A nanobody against a cyanobacterial DUF1823 protein

The binder covers a patch near the N-terminus of its target, a DUF1823 domain-containing protein from Cyanophyceae. Here a proline-rich loop leads into a short helix, followed by another loop and the start of a second helix. The surface mixes nonpolar proline and leucine side chains with hydroxyl groups and acidic residues.

Target sequence: MMTNLPPLTTDTLWAILNDELSDTTVNQLVWHTLGYREVLSSETPSSETPSGKQWSTEKVDGKWQEKYPEPPNFIESRPAAVQLTRAIPQENKQLLKTYLGFKGYKVDQLVPRLTRRATMANWLLSEMQLRGLISP

Starting nanobody (VHH): QVQLQESGGGLVQPGGSLRLSCAASGSISRILTMGWYRQAPGKQREPVAISEGRGPPTYAEPVKGRFTISRDNAQNKVYLQMNSLKPEDTAVYYCWLWESGSEKISWGQGTQVTVSS

Co-folded model of the target and the binder:
């Protein structure tokens, strides 16, 4: 049941930024927010599925569906990370700073894993604002 | 490893009030977020109220102004005061919490709230 993920709240975003959640969980938060839903094996035609997972993209925007019929690893895939970054509205590019007060990482922390996780947190925060879950 | 015990559910007439309580016990680290979900028959589980470690609580639109979440961090308890209850509030109410260092939310067993004349 996908409802076991950490809640989409500012506590969760700080946990991402403070490296208190695994890459797997951070990816799953973004996937679920984009609309990807795991289809359990009992709900899929067994003759059409190898032993892997299947994903419903019914609630996923067409630009994401077209390129990513299965959800991408945003931390390890540069093209996916770039598409996620571009999906953040211009006015929301700095929400981690302006809303959460995140001061950024130190220079020795500017590695792809941490910076992509921060982008994912900012995208999640932008989605929270767009959906009316937080005030601008 | 964390056990959640809800109480305070029951049958109440429209316009009435109930106070739900939830106690967390067992092997508890720092609790970051606590809250309440509900599930009406034939519907998906939906959020009701969320208390983060800081900042004001958040409420689902149908319950704003009628429900109040509060927490007692010393006793690891969370409460839901439900006023002006309506038949559409009828559901099983689940307490949940999220601990620092956990990859998953912990859920209670649920308590039935029925609003009916």

Residues are numbered sequentially along each chain, not by an antibody scheme. Every structure and binding effect described here is computed, and none is measured. Each step makes one replacement in the working design, meaning the best design so far.

1. T33Y, in CDR1, is predicted to weaken binding greatly. The binder's Thr33 rests against target Pro7 and hydrogen-bonds to target Asp11. With tyrosine there, the nanobody cannot be placed reliably on the target. A large ring probably does not fit a space that suits a small hydroxyl-bearing side chain, and Thr33 stays.

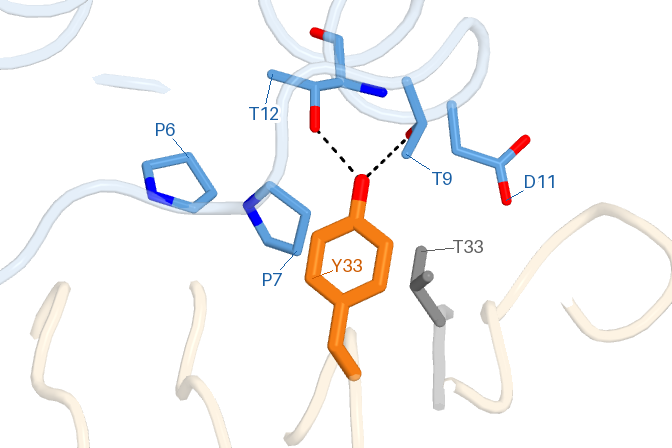
T33Y beside target Pro7, Thr9 and Asp11, with the old side chain gray, the new one orange and target residues blue, as in all close-ups. Only one of the repeated predictions is pictured each time, with dashes for its possible hydrogen bonds; a bond that most other predictions lack is treated as absent in the text.

2. K104G, in CDR3, is predicted to diminish binding sharply. The binder's Lys104 only grazes target Asn4, yet the glycine variant has no dependable binding mode. So slight a contact does not explain the loss, although glycine may make the loop too flexible. The lysine is kept.

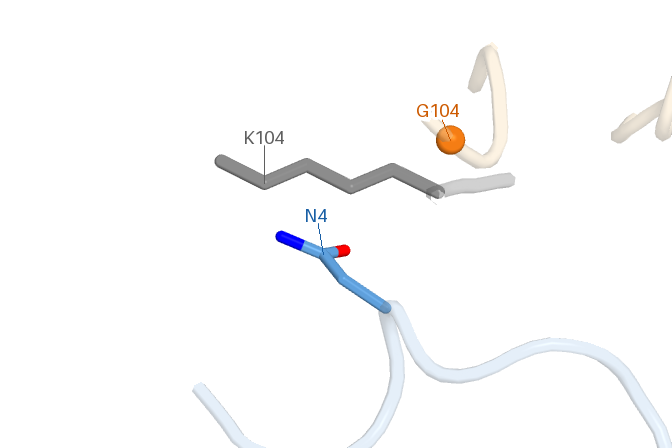
K104G near target Asn4, with the variant overlaid on the earlier design's pose.

3. E52T, in CDR2, is predicted to weaken binding severely. The binder's Glu52 lies against target Thr9 and Asp11, and hydrogen-bonds to the Thr10 side chain and the backbone of Thr10 and Asp11. Threonine removes a negative charge close to Asp11, but leaves the complex uncertain. Glutamate's reach and hydrogen bonds seem to outweigh any repulsion, and it remains.

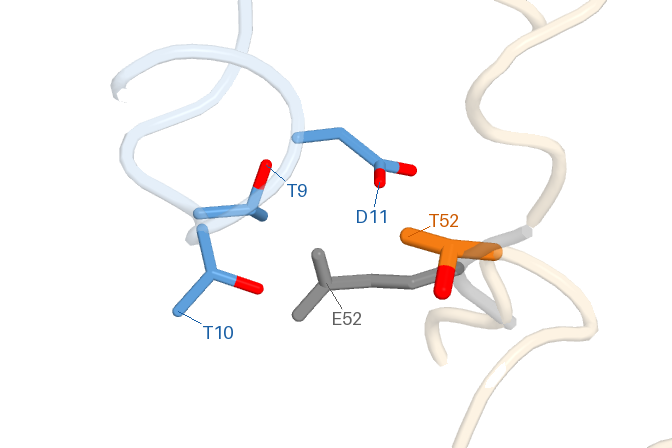
E52T superimposed on the earlier design's pose, with target Thr9, Thr10 and Asp11.

4. I105Y, in CDR3, is predicted to strengthen binding greatly. The binder's Ile105 makes a backbone-to-backbone hydrogen bond with target Asn4 and leans on Pro6, whereas Tyr105 lies along Asn4 and Leu5 and hydrogen-bonds to the Leu5 backbone. The whole nanobody shifts. Its Arg30 gains a salt bridge with target Glu20, and its Leu32 settles against target Asp11 and Ala15. In exchange, binder Thr33 loses its hydrogen bond to Asp11, binder Glu52 its bond to the Thr10 backbone, and binder Trp98 its contact with Pro7. Tyrosine's flat ring and polar tip plausibly suit an exposed loop, though the benefit may also come from the rearrangement. Tyr105 enters the working design.

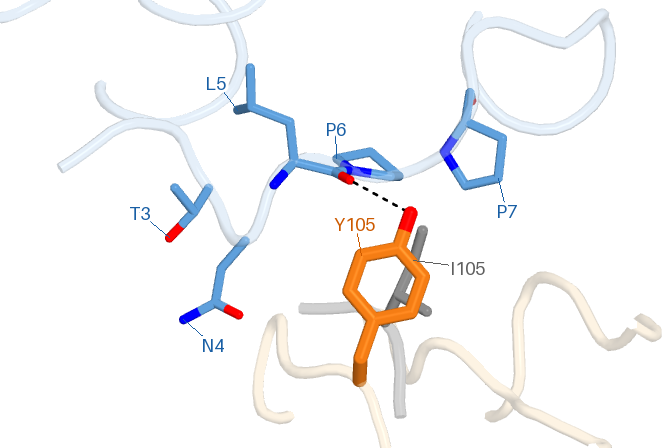
I105Y alongside the target loop from Thr3 to Pro7.

5. K104G, now made alongside Tyr105, is again predicted to diminish binding steeply. In this working design Lys104 has no persistent contact with the target, yet without it the nanobody's position is unresolved. Contacts offer no explanation, and the repeated result suggests that the residue helps shape CDR3. Lys104 stays.

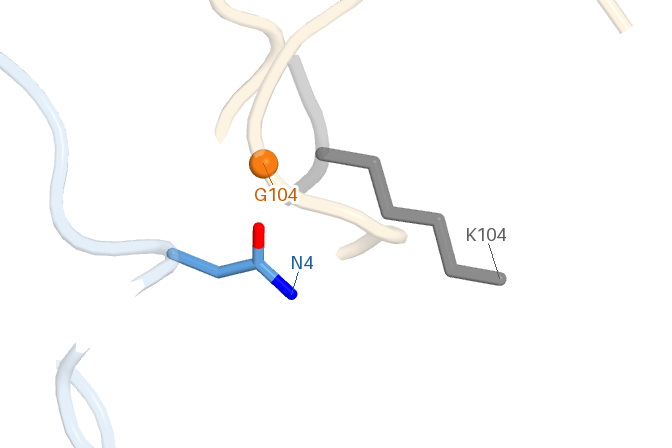
K104G and target Asn4, with the variant placed on the earlier design's pose.

6. R54Y, in CDR2, is predicted to weaken binding markedly. Tyrosine preserves the hydrogen bond from the binder's backbone to target Asp11 and adds packing against Asp11 and Trp14, while binder Tyr105 picks up target Pro7. These gains do not account for the result. One possibility is that arginine's positive charge matters more near this acidic surface than extra packing does. Arg54 is retained.

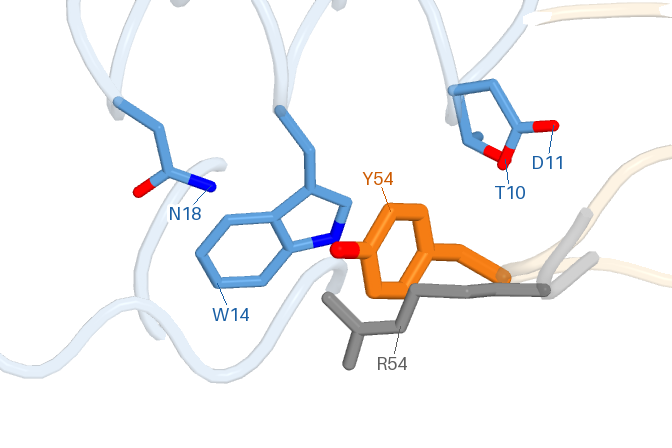
R54Y among target Thr10, Asp11, Trp14 and Asn18.

7. G53R, also in CDR2, is predicted to boost binding. The binder's Gly53 hydrogen-bonds through its backbone to target Asp11. Arginine keeps that bond and adds a salt bridge to target Glu20, and the backbone of binder Gly55 now bonds to Asp11 too. The likely advantage is a long, positive side chain that reaches an acidic partner without sacrificing the existing contact. The working design now carries Arg53 and Tyr105.

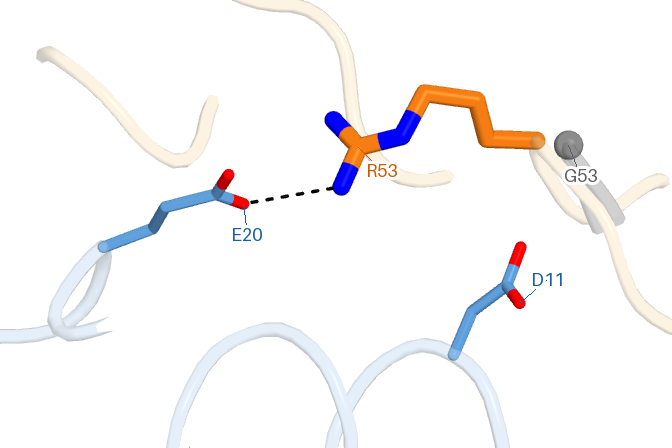
G53R with target Asp11 and Glu20.

8. W98S, in CDR3, is predicted to diminish binding drastically. The binder's Trp98 hydrogen-bonds to the backbone of target Asn4 and nestles against Leu5, Pro6 and Leu21, spanning both target loops. The serine variant finds no trustworthy position, presumably because so small a side chain leaves this nonpolar surface uncovered. It is set aside.

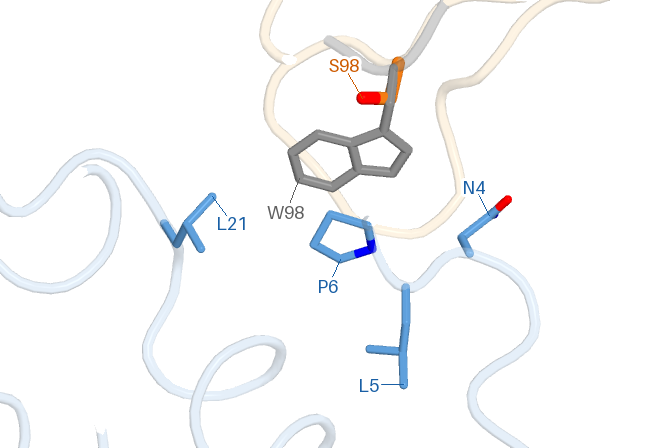
W98S overlaid on the earlier design's pose, with target Asn4, Leu5, Pro6 and Leu21.

9. W98V is likewise predicted to weaken binding greatly. Valine is nonpolar, but it has neither the breadth of tryptophan nor a side-chain donor for the target's Asn4 backbone, and no convincing complex emerges. Together with the serine result, this suggests that a small side chain is inadequate here whatever its polarity. Trp98 stays.

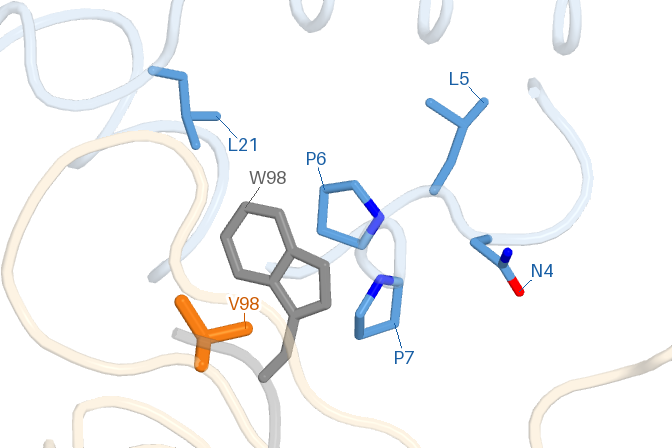
W98V facing target Asn4, Leu5, Pro6, Pro7 and Leu21.

10. With G55N, in CDR2, binding is predicted to weaken. The binder's Gly55 bonds through its backbone to target Asp11, and asparagine trades this for a hydrogen bond to target Thr10. The exchange appears unfavorable, perhaps because glycine lets the loop turn closely around Asp11. The working design is unchanged.

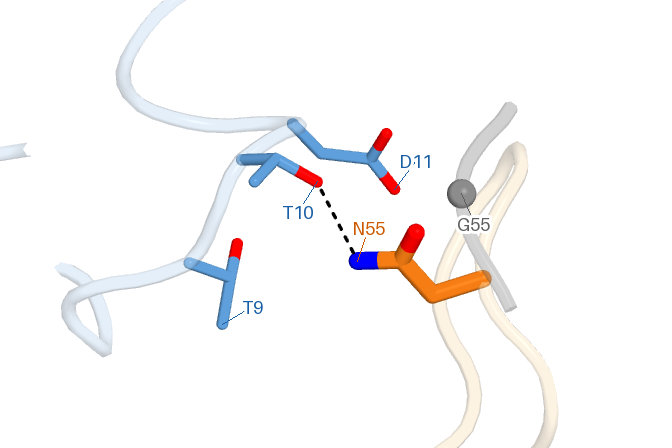
G55N next to target Thr9, Thr10 and Asp11.

11. E103H, in CDR3, is predicted to diminish binding severely. The binder's Glu103 hydrogen-bonds to the backbone of target Ser22 and the side chains of Ser22 and Thr25. With histidine, the nanobody's placement becomes doubtful. A carboxylate can accept hydrogen bonds from a cluster of donors, which an imidazole ring probably cannot match. Glu103 is kept.

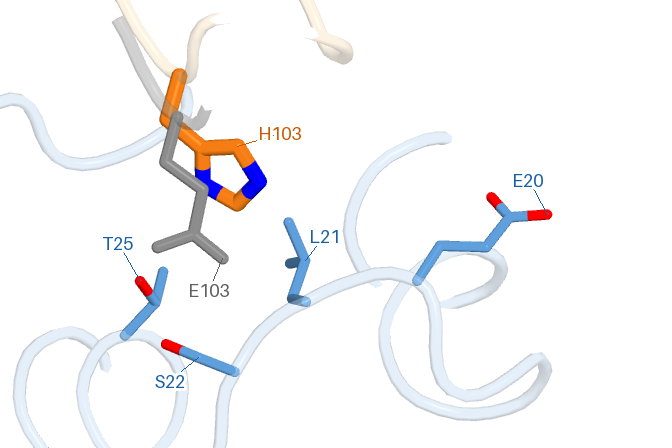
E103H near target Glu20, Leu21, Ser22 and Thr25.

12. S100G, in CDR3, is predicted to weaken binding by a wide margin. The binder's Ser100 only brushes target Glu20 and Leu21, and glycine retains just the faint contact with Glu20. Elsewhere, binder Gly55 loses its backbone bond to target Asp11. These changes seem small for such an effect, so added loop flexibility may contribute. Ser100 remains.

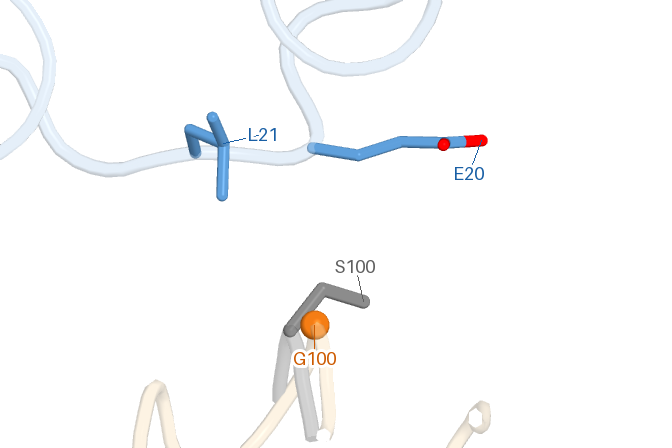
S100G beside target Glu20 and Leu21.

13. G55K is predicted to diminish binding. Lysine gives up glycine's backbone bond to target Asp11 and makes only glancing contact with the target's Thr10 and Tyr99. Asparagine loses the same bond, which supports the idea that backbone geometry matters most here, even when the new side chain is positive. Gly55 stays.

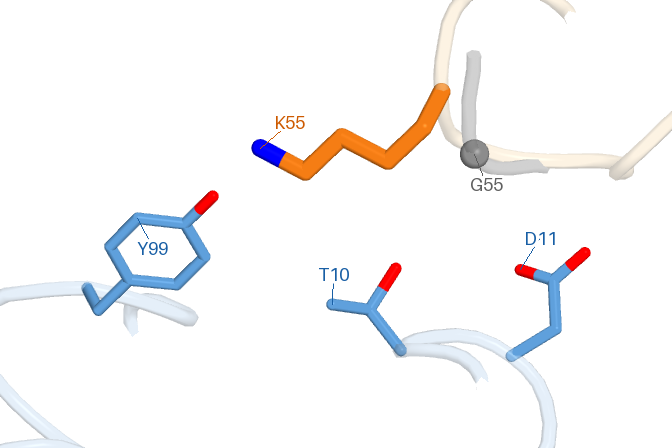
G55K with target Thr10, Asp11 and Tyr99.

14. S100F is predicted to leave binding about the same. Where the binder's serine skims target Glu20 and Leu21, phenylalanine presses against Asp11, Thr12, Ala15 and Leu21. Binder Thr33 and Glu52 regain their bonds to target Asp11 and the Thr10 backbone, respectively. However, binder Leu32 leaves Ala15, binder Gly55 loses its bond to Asp11, and binder Trp98 swaps its hydrogen bond at Asn4 for packing. Gains and losses apparently cancel, and the working design keeps serine.

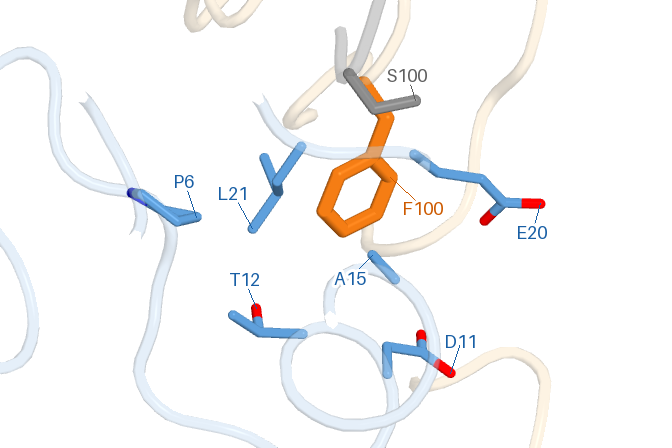
S100F among target Asp11, Thr12, Ala15 and Leu21.

15. Y105W, in CDR3, is predicted to weaken binding. Like the binder's Tyr105, tryptophan touches target Asn4 and hydrogen-bonds to the Leu5 backbone, but its packing moves from Leu5 to Pro7. Isoleucine also lacks the packing against Leu5, so that fit may matter more than side-chain size. Tyr105 is retained.

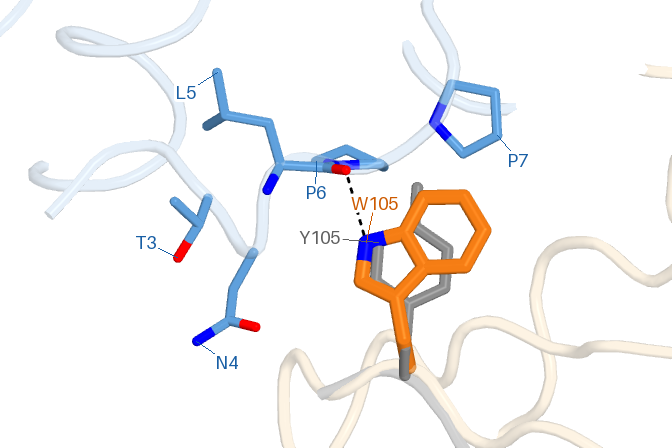
Y105W along the target loop from Thr3 to Pro7.

The best design overall carries G53R and I105Y. It is predicted to bind much more strongly than the starting nanobody, with moderate confidence in the modelled interface.

Final sequence: QVQLQESGGGLVQPGGSLRLSCAASGSISRILTMGWYRQAPGKQREPVAISERRGPPTYAEPVKGRFTISRDNAQNKVYLQMNSLKPEDTAVYYCWLWESGSEKYSWGQGTQVTVSS

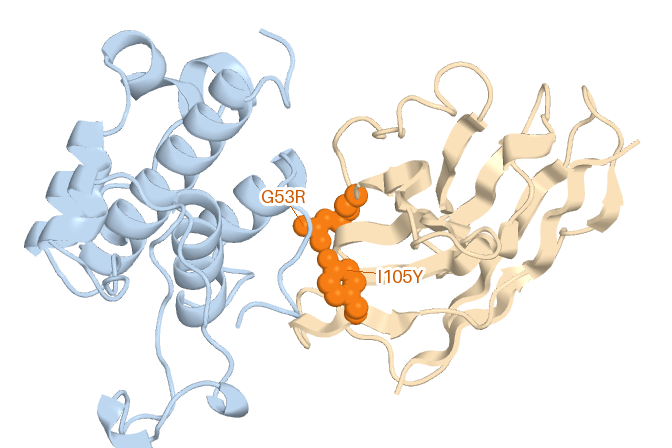
The whole final complex, with the target pale blue, the binder pale orange and the side chains from G53R and I105Y as orange spheres.

The predictions favor a binder that covers the target's loops with well-fitted aromatic rings. In CDR3, that means a broad tryptophan at position 98 across target Leu5, Pro6 and Leu21, and tyrosine, in preference to isoleucine or tryptophan, at position 105 along target Asn4 and Leu5. Glutamate at binder position 103 supplies the hydrogen-bond acceptor for target Ser22 and Thr25.

Around the target's first helix, they favor glutamate at binder position 52 for target Thr9 and Thr10, and a CDR2 backbone that bonds to target Asp11 from positions 53 to 55. Arginine suits position 53, where it reaches target Glu20, with another arginine at 54 and glycine at 55. In CDR1, Leu32 lies against the helix, and a compact threonine suits position 33 beside target Pro7.

The same predictions argue against a bulky ring at binder position 33, shorter side chains at 52 or 98, tyrosine at 54, histidine at 103, and glycine at 100 or 104, even though those last positions scarcely meet the target. Extra packing alone, as with phenylalanine at 100, does not ensure a predicted gain in binding.